The PB1 domain of rice auxin response factor 1 poses a problem of charge and water. The surface in question mixes many aspartates and glutamates with a few nonpolar side chains, and a binder that covers it has to make up for the water those carboxylates lose.

Target sequence: RTRIKVQMHGNAVGRAVDLANLDGYEQLMNELEEMFNIKDLKQKWKVAFTDDEGDTMEVGDDPWLEFCQMVRKIVLYPIEDEKKIEPHPK

Starting minibinder, 91 residues: GPPYEVYPLSREFAERARERFREIVAERGLRRPSDAERIVREIIESLLREEGVSEEMIEEILDLRGRIPPKVRLILRKLLKKARRAARAAQ

The two are predicted to dock like this:
Amino acid sequence: RTRIKVQMHGNAVGRAVDLANLDGYEQLMNELEEMFNIKDLKQKWKVAFTDDEGDTMEVGDDPWLEFCQMVRKIVLYPIEDEKKIEPHPK
Amino acid sequence: GPPYEVYPLSREFAERARERFREIVAERGLRRPSDAERIVREIIESLLREEGVSEEMIEEILDLRGRIPPKVRLILRKLLKKARRAARAAQ
Repeated sequence: RTRIKVQMHGNAVGRAVDLANLDGYEQLMNELEEMFNIKDLKQKWKVAFTDDEGDTMEVGDDPWLEFCQMVRKIVLYPIEDEKKIEPHPK
Repeated sequence: GPPYEVYPLSREFAERARERFREIVAERGLRRPSDAERIVREIIESLLREEGVSEEMIEEILDLRGRIPPKVRLILRKLLKKARRAARAAQ
């Protein structure tokens, strides 16, 4: 499986990317920027994916070939200015 | 090829390990997030012993030596990564 659904969070319209044509994360990010007409993707968007077990993970943390084996869907989330999930109490 | 067919590190095995980790966290809490990796390794070791896997083979699996099939290595790495996430969320 090499065609992966890609969507922006909150947008019902999805697109697809073919991972077989890509050699790594740099090319993937370039494809996403062109696909959604986004500038400075990494600074303004959190790029996440759903793995083969249904869990959400961050794109870029894993070796490329392992990412390609486990990815099932990619979702772009806008980075919120003041809303962050903290692991410890305030 | 590598003898990964004799390793019970299937997707089902990984799900059992994650379930057991969640139970431990729910019962006792997690004192230090850095201990998540140790706890997962102990769970995997315990489950492998229940399946009758030899101590030598268990050591090979847990040390992630280059003889371990790539799919098995991916399963272990994902278990550890997800355990760390769960430990941080519990803090």

All structures and outcomes here are computed, by comparing predicted interfaces, and none is measured. Mutations are always in the binder, and each mutant is built on, and compared with, the best design so far.

Ser34 to Glu in helix 2, with Leu80 to Arg in helix 4, is expected to lower affinity, though with some doubt. The mutations add one charge of each sign. Neither the start nor the mutant can be placed reliably on the target, so contacts offer no explanation.

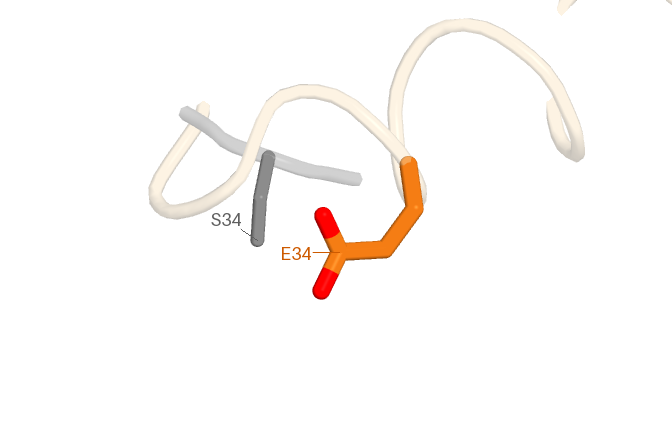
Ser34 to Glu, with the old binder overlaid on the new pose and no target residue near enough to draw; close-ups show old side chains gray, new ones orange and target residues blue. In every panel, a dashed line is a polar contact in that particular model; some don't hold up in repeat predictions, and the text doesn't count them.

With Phe13 to Met in helix 1 and Arg77 to Met in helix 4, predicted binding is probably worse. Flexible nonpolar chains replace a ring and a positive charge, and the binder's position stays uncertain.

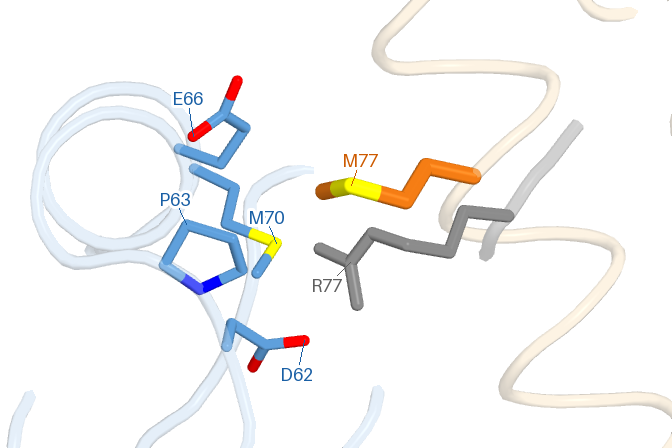
Arg77 to Met, with target Asp62, Pro63, Glu66 and Met70.

For Arg31 to Lys in a loop, plus Ile75 to Ala and Arg77 to Ile in helix 4, modelled binding probably gets worse. Helix 4 loses one isoleucine and gains another, with no dependable contacts to interpret.

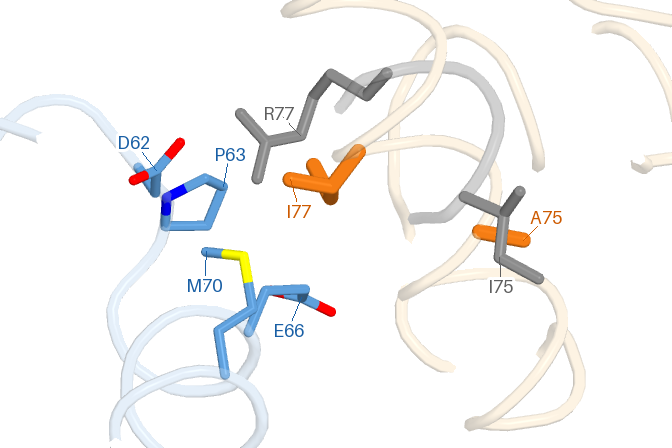
Arg77 to Ile and Ile75 to Ala, with target Asp62, Pro63, Glu66 and Met70.

Swapped into the starting design, Glu19 to Arg in helix 1 and Arg77 to Met leave predicted binding about the same. Moving a positive charge between helices does not settle how the binder docks, and the start is kept.

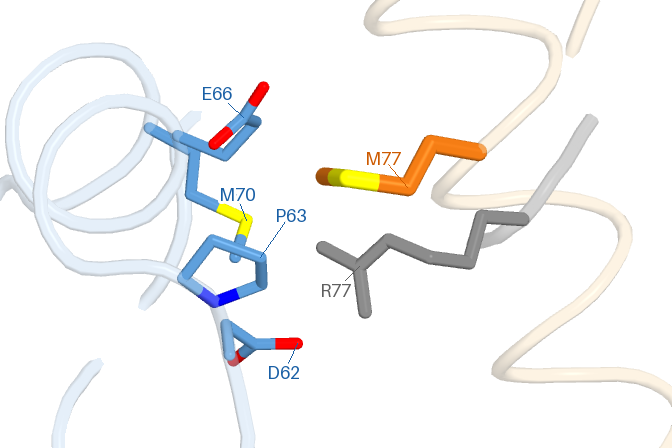
Arg77 to Met, alongside target Asp62, Pro63, Glu66 and Met70.

The prediction for Leu30 to Ala in a loop and Lys81 to Leu in helix 4 is that binding probably suffers. The loop loses bulk and the helix loses a charge, again without a clear binding mode.

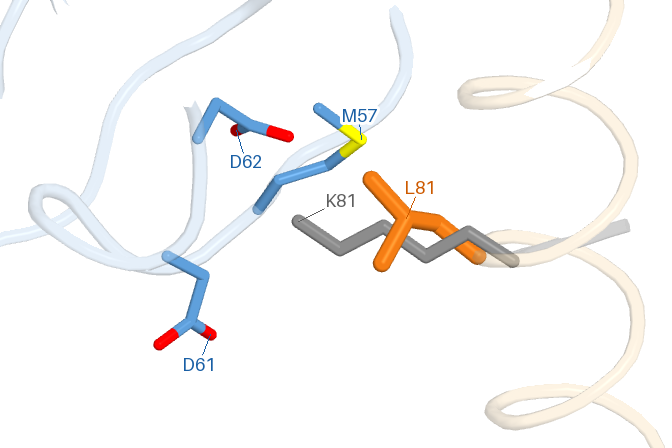
Lys81 to Leu, with target Met57, Asp61 and Asp62.

Arg11 to His in a loop, with Lys81 to His and Lys82 to Ile in helix 4, is expected to lower affinity. Losing three positive charges may weaken attraction to the acidic surface, though there is no reliable pose to confirm this.

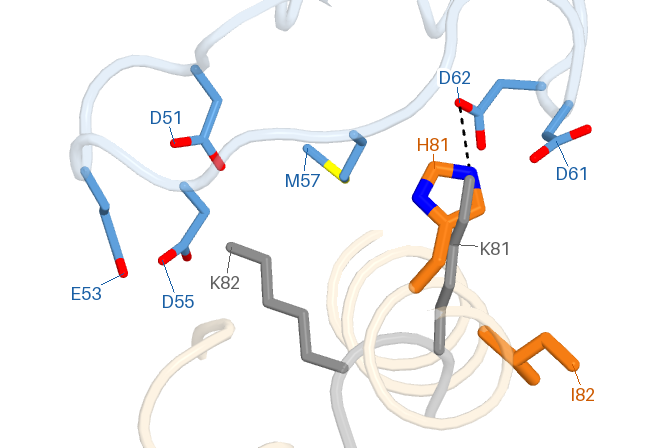
Lys81 to His and Lys82 to Ile, with target Asp51, Glu53, Asp55, Met57, Asp61 and Asp62.

With Arg18 to Tyr in helix 1 and Arg77 to Met, computed binding is probably weaker. Two arginines become neutral and the docking remains unresolved.

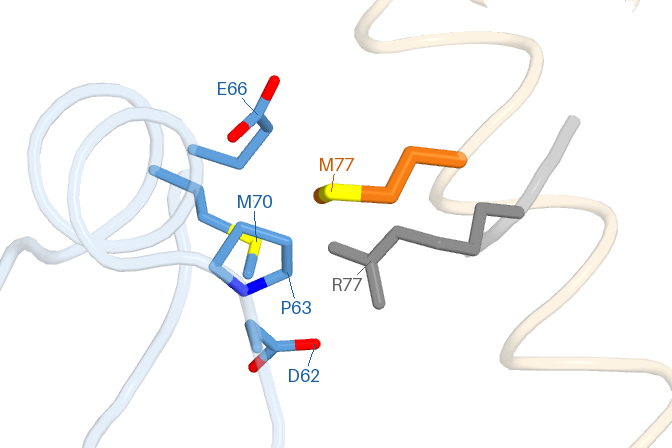
Arg77 to Met, shown with target Asp62, Pro63, Glu66 and Met70.

For Arg73 to Gln, Arg77 to Ile and Lys81 to Ala, all in helix 4, predicted binding gets far better. A defined pose appears where there was none. Ile77 lies against target Glu66, Gln69 and Met70, Ala81 rests on Met70, and Gln73 grazes Gln69. The three positions occupy successive turns of one helical face, and replacing their long charged chains plausibly lets that face approach the target's helix. Ile77 brought no gain in an earlier combination, so the credit goes to the set. All three are carried forward.

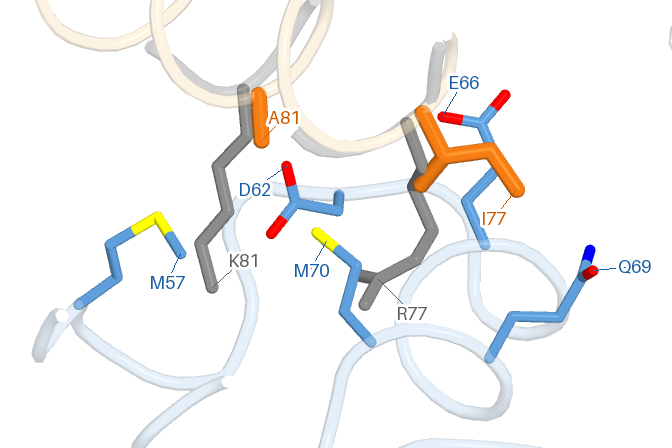
Arg77 to Ile and Lys81 to Ala, old binder overlaid on the new pose, with target Met57, Asp62, Glu66, Gln69 and Met70.

Swapped into this design, Leu64 to His in helix 3 and Leu74 to Lys in helix 4 boost predicted binding. Leu64 only brushed target Glu66, and His64 has no lasting contact. Position 74 trades packing against target Met70 for a salt bridge to Asp52. Nearby, binder Lys78 leaves target Asp52 and Met70 to pair with Asp51 and lie against Asp55, while binder Arg18 replaces Arg11 as the partner of target Glu53. The extra lysine may let the binder engage more of this acidic cluster. Both mutations are kept.

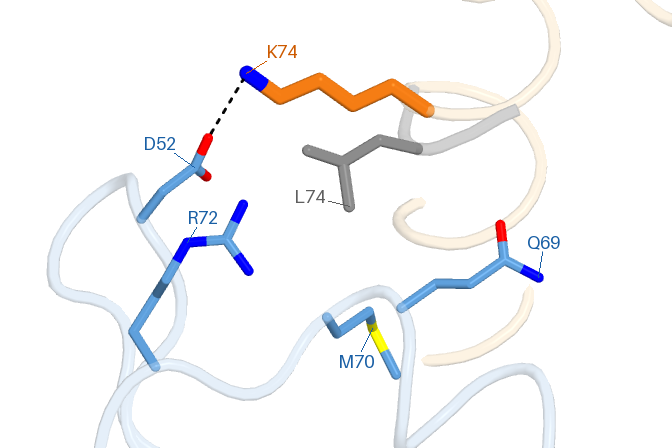
Leu74 to Lys, with target Asp52, Gln69, Met70 and Arg72.

The prediction for Arg11 to Glu and Leu30 to Ile in loops, with Glu51 to Ala in helix 2, is impaired binding. None of these positions holds a target contact before or after, so the effect seems indirect. Binder Gln73 loses a hydrogen bond to target Gln69, Lys78 shifts from target Asp51 and Asp55 to Asp52 and Glu53, and binder Lys82 pairs with Asp55. The charge reversal may disturb the pairing with the acidic cluster.

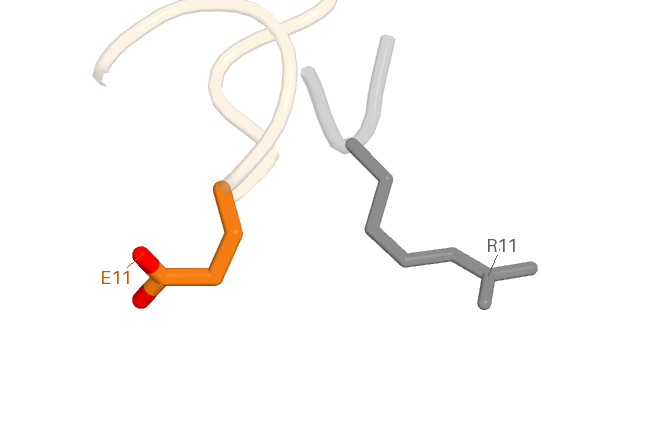
Arg11 to Glu, old binder overlaid on the new pose, with no target residue near enough to draw.

Lys74 to Leu with Ile77 to Met is expected to lower affinity sharply. The mutant gives up the lysine paired with target Asp52 and alters the side chain lying on Glu66, Gln69 and Met70. It no longer docks convincingly, and either mutation could be responsible.

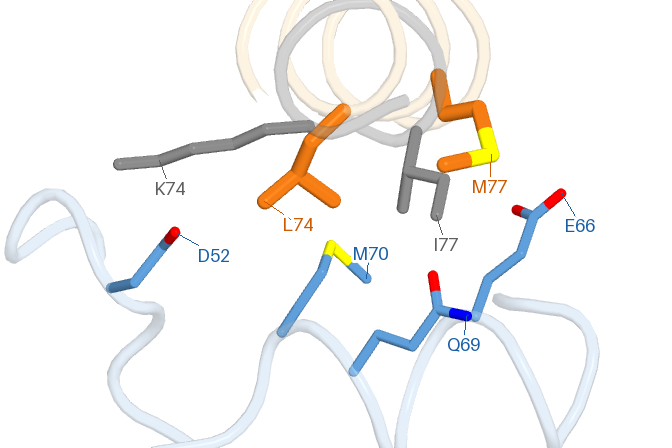
Ile77 to Met and Lys74 to Leu, with target Asp52, Glu66, Gln69 and Met70.

With Lys74 to Leu, Ile77 to Arg and Ala81 to Leu in place, modelled binding is far worse. The defined pose is lost. Besides removing the bridge to target Asp52, the mutations put charge and bulk where compact nonpolar groups met Met70, which may hold the helices apart.

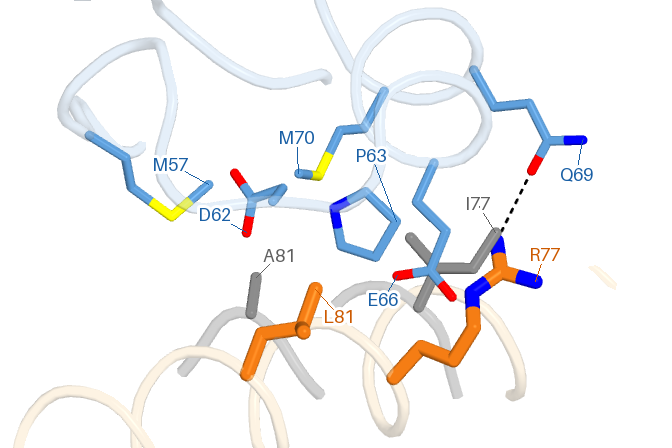
Ile77 to Arg and Ala81 to Leu, with target Met57, Asp62, Pro63, Glu66, Gln69 and Met70.

For Gln73 to Arg and Ala81 to Lys, predicted binding gets far worse. These reversions replace the residues that hydrogen-bond to target Gln69 and rest on Met70, and the docking becomes uncertain even with Ile77 present. Added positive charge evidently does not help everywhere, even on an acidic target.

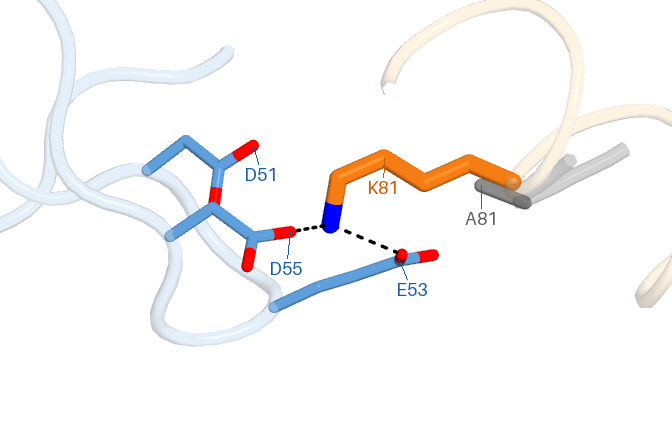
Ala81 to Lys, old binder overlaid on the new pose, with target Asp51, Glu53 and Asp55.

Swapped into the best design so far, Pro33 to Leu in helix 2 and Leu80 to Arg improve predicted binding. Position 33 has no persistent target contact in either form. Leu80 hardly reached target Glu66, whereas Arg80 forms a salt bridge with it, and binder Arg84 gains packing against target Asp62. The bridge is the likelier cause, although replacing a proline could also steady helix 2. Arg80 brought no gain in the first mutant, perhaps because the helix was not yet seated. Both mutations are carried forward.

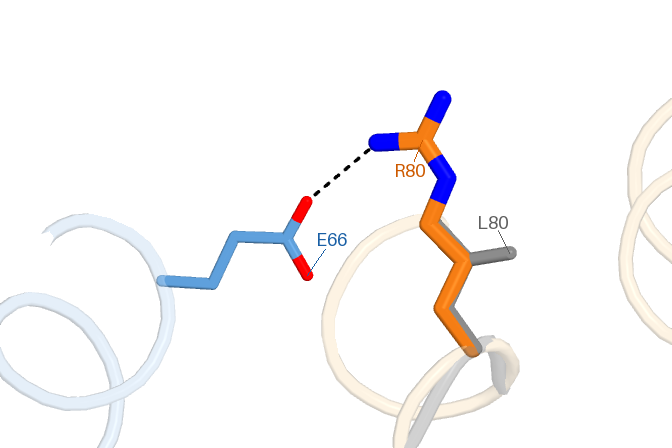
Leu80 to Arg, with target Glu66.

The prediction for Lys78 to Tyr, Ala81 to Tyr and Arg88 to Tyr, all in helix 4, is severely impaired binding. Lys78 bridged target Asp51, Glu53 and Asp55, and Arg88 paired with Asp61. Neutral rings cannot replace those charges, and a tyrosine at 81 may crowd target Met70. No reliable pose remains.

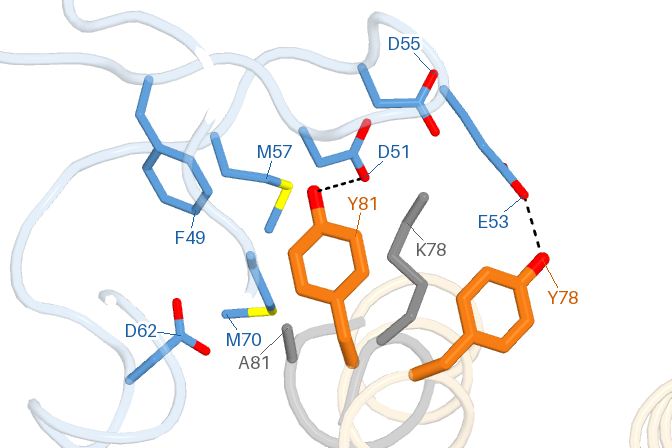
Ala81 to Tyr and Lys78 to Tyr, with target Phe49, Asp51, Glu53, Asp55, Met57, Asp62 and Met70.

Ile77 to Met, Lys78 to Arg and Arg84 to Met are together expected to lower affinity greatly. Arg84, also in helix 4, bridged target Asp62 and Glu66 and hydrogen-bonded to the backbone of Asp61, which a methionine side chain cannot do. Position 78 keeps its charge but changes shape. With the docking now unclear, the three effects cannot be separated.

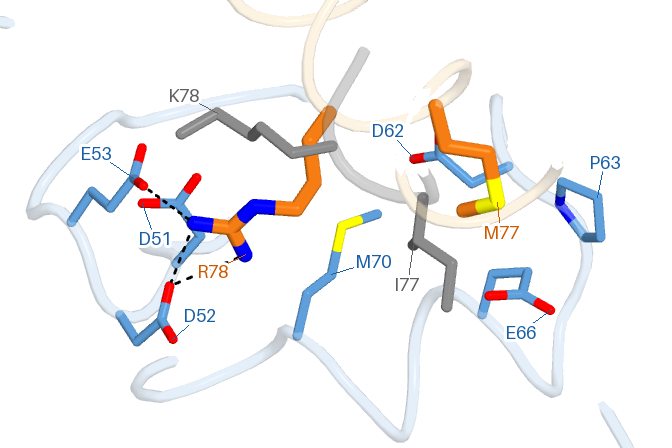
Lys78 to Arg and Ile77 to Met, with target Asp51, Asp52, Glu53, Asp62, Pro63, Glu66 and Met70.

With Arg28 to Met in helix 1 and Ile77 to Met, computed binding is far worse. Position 28 has no stable target contact either way, and Met77 touches the same three residues as Ile77. Binder Lys78 moves from target Asp55 toward Asp51 and Asp52, Arg88 loses packing on target Asp61, and binder Arg22 meets target Lys90. Branched isoleucine may seat the helix better than flexible methionine, but the contacts do not fully explain so large a loss.

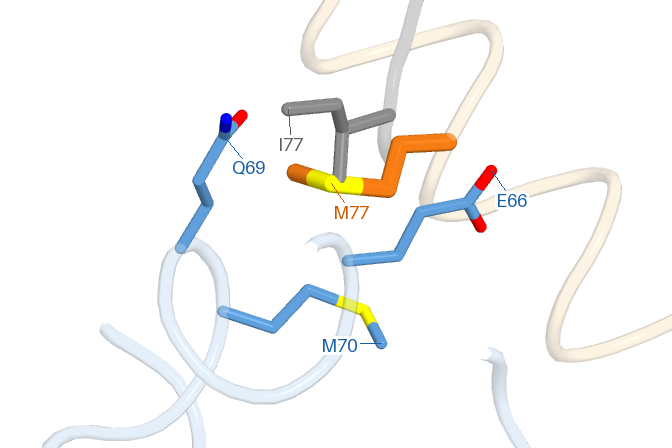
Ile77 to Met, with target Glu66, Gln69 and Met70.

For Ile77 to Trp and Ala81 to Tyr, predicted binding gets far worse. Both original residues lay against target Met70, and the mutant has no settled pose. Two large rings probably do not fit where the helices come so close.

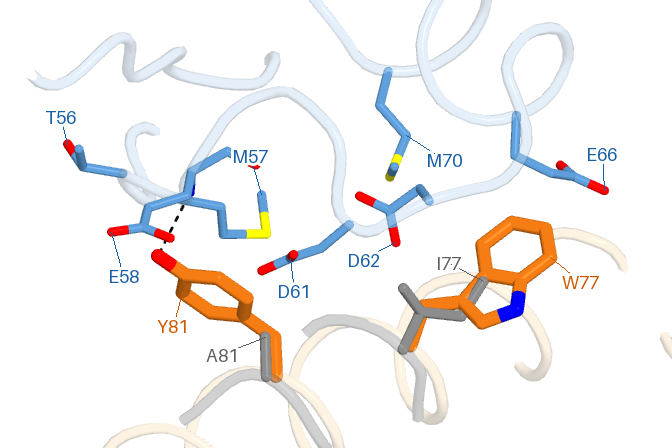
Ala81 to Tyr and Ile77 to Trp, old binder overlaid on the new pose, with target Thr56, Met57, Glu58, Asp61, Asp62, Glu66 and Met70.

The best design overall carries Pro33 to Leu, Leu64 to His, Arg73 to Gln, Leu74 to Lys, Arg77 to Ile, Leu80 to Arg and Lys81 to Ala. It is predicted to bind far better than the start, with moderate confidence in its interface.

Final sequence: GPPYEVYPLSREFAERARERFREIVAERGLRRLSDAERIVREIIESLLREEGVSEEMIEEILDHRGRIPPKVQKILIKLRAKARRAARAAQ

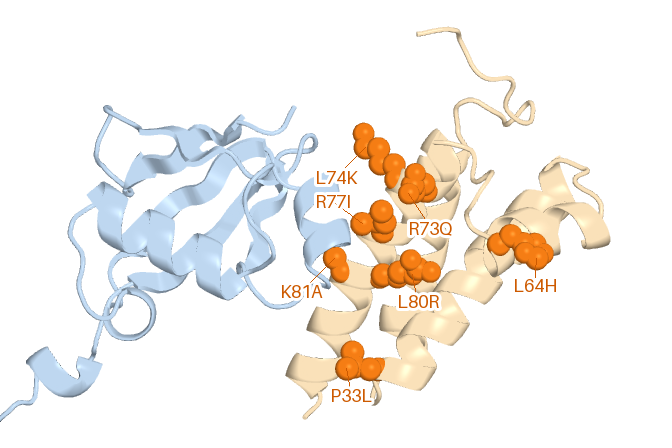
The final complex, with the target pale blue, the binder pale orange and side chains that differ from the start as orange spheres.

The predictions favor an interface carried by helix 4, with a compact, uncharged center: Ile77 and Ala81 against target Met70, and Gln73 hydrogen-bonded to target Gln69. Around it they favor positive side chains that reach particular carboxylates. Binder Lys74 pairs with target Asp52; Lys78 with Asp51, Glu53 and Asp55; Arg80 with Glu66; Arg84 with Asp62 and Glu66; and Arg88 with Asp61. Binder Arg85 bridges target Asp62 while touching Met57 and the backbone of Glu58, and Arg18 reaches target Glu53 from helix 1.

The predictions disfavor long charged or bulky residues in the center, methionine in place of Ile77, and loss of the surrounding salt bridges. Because every mutant combines mutations, this overall pattern is better supported than the choice at any single position.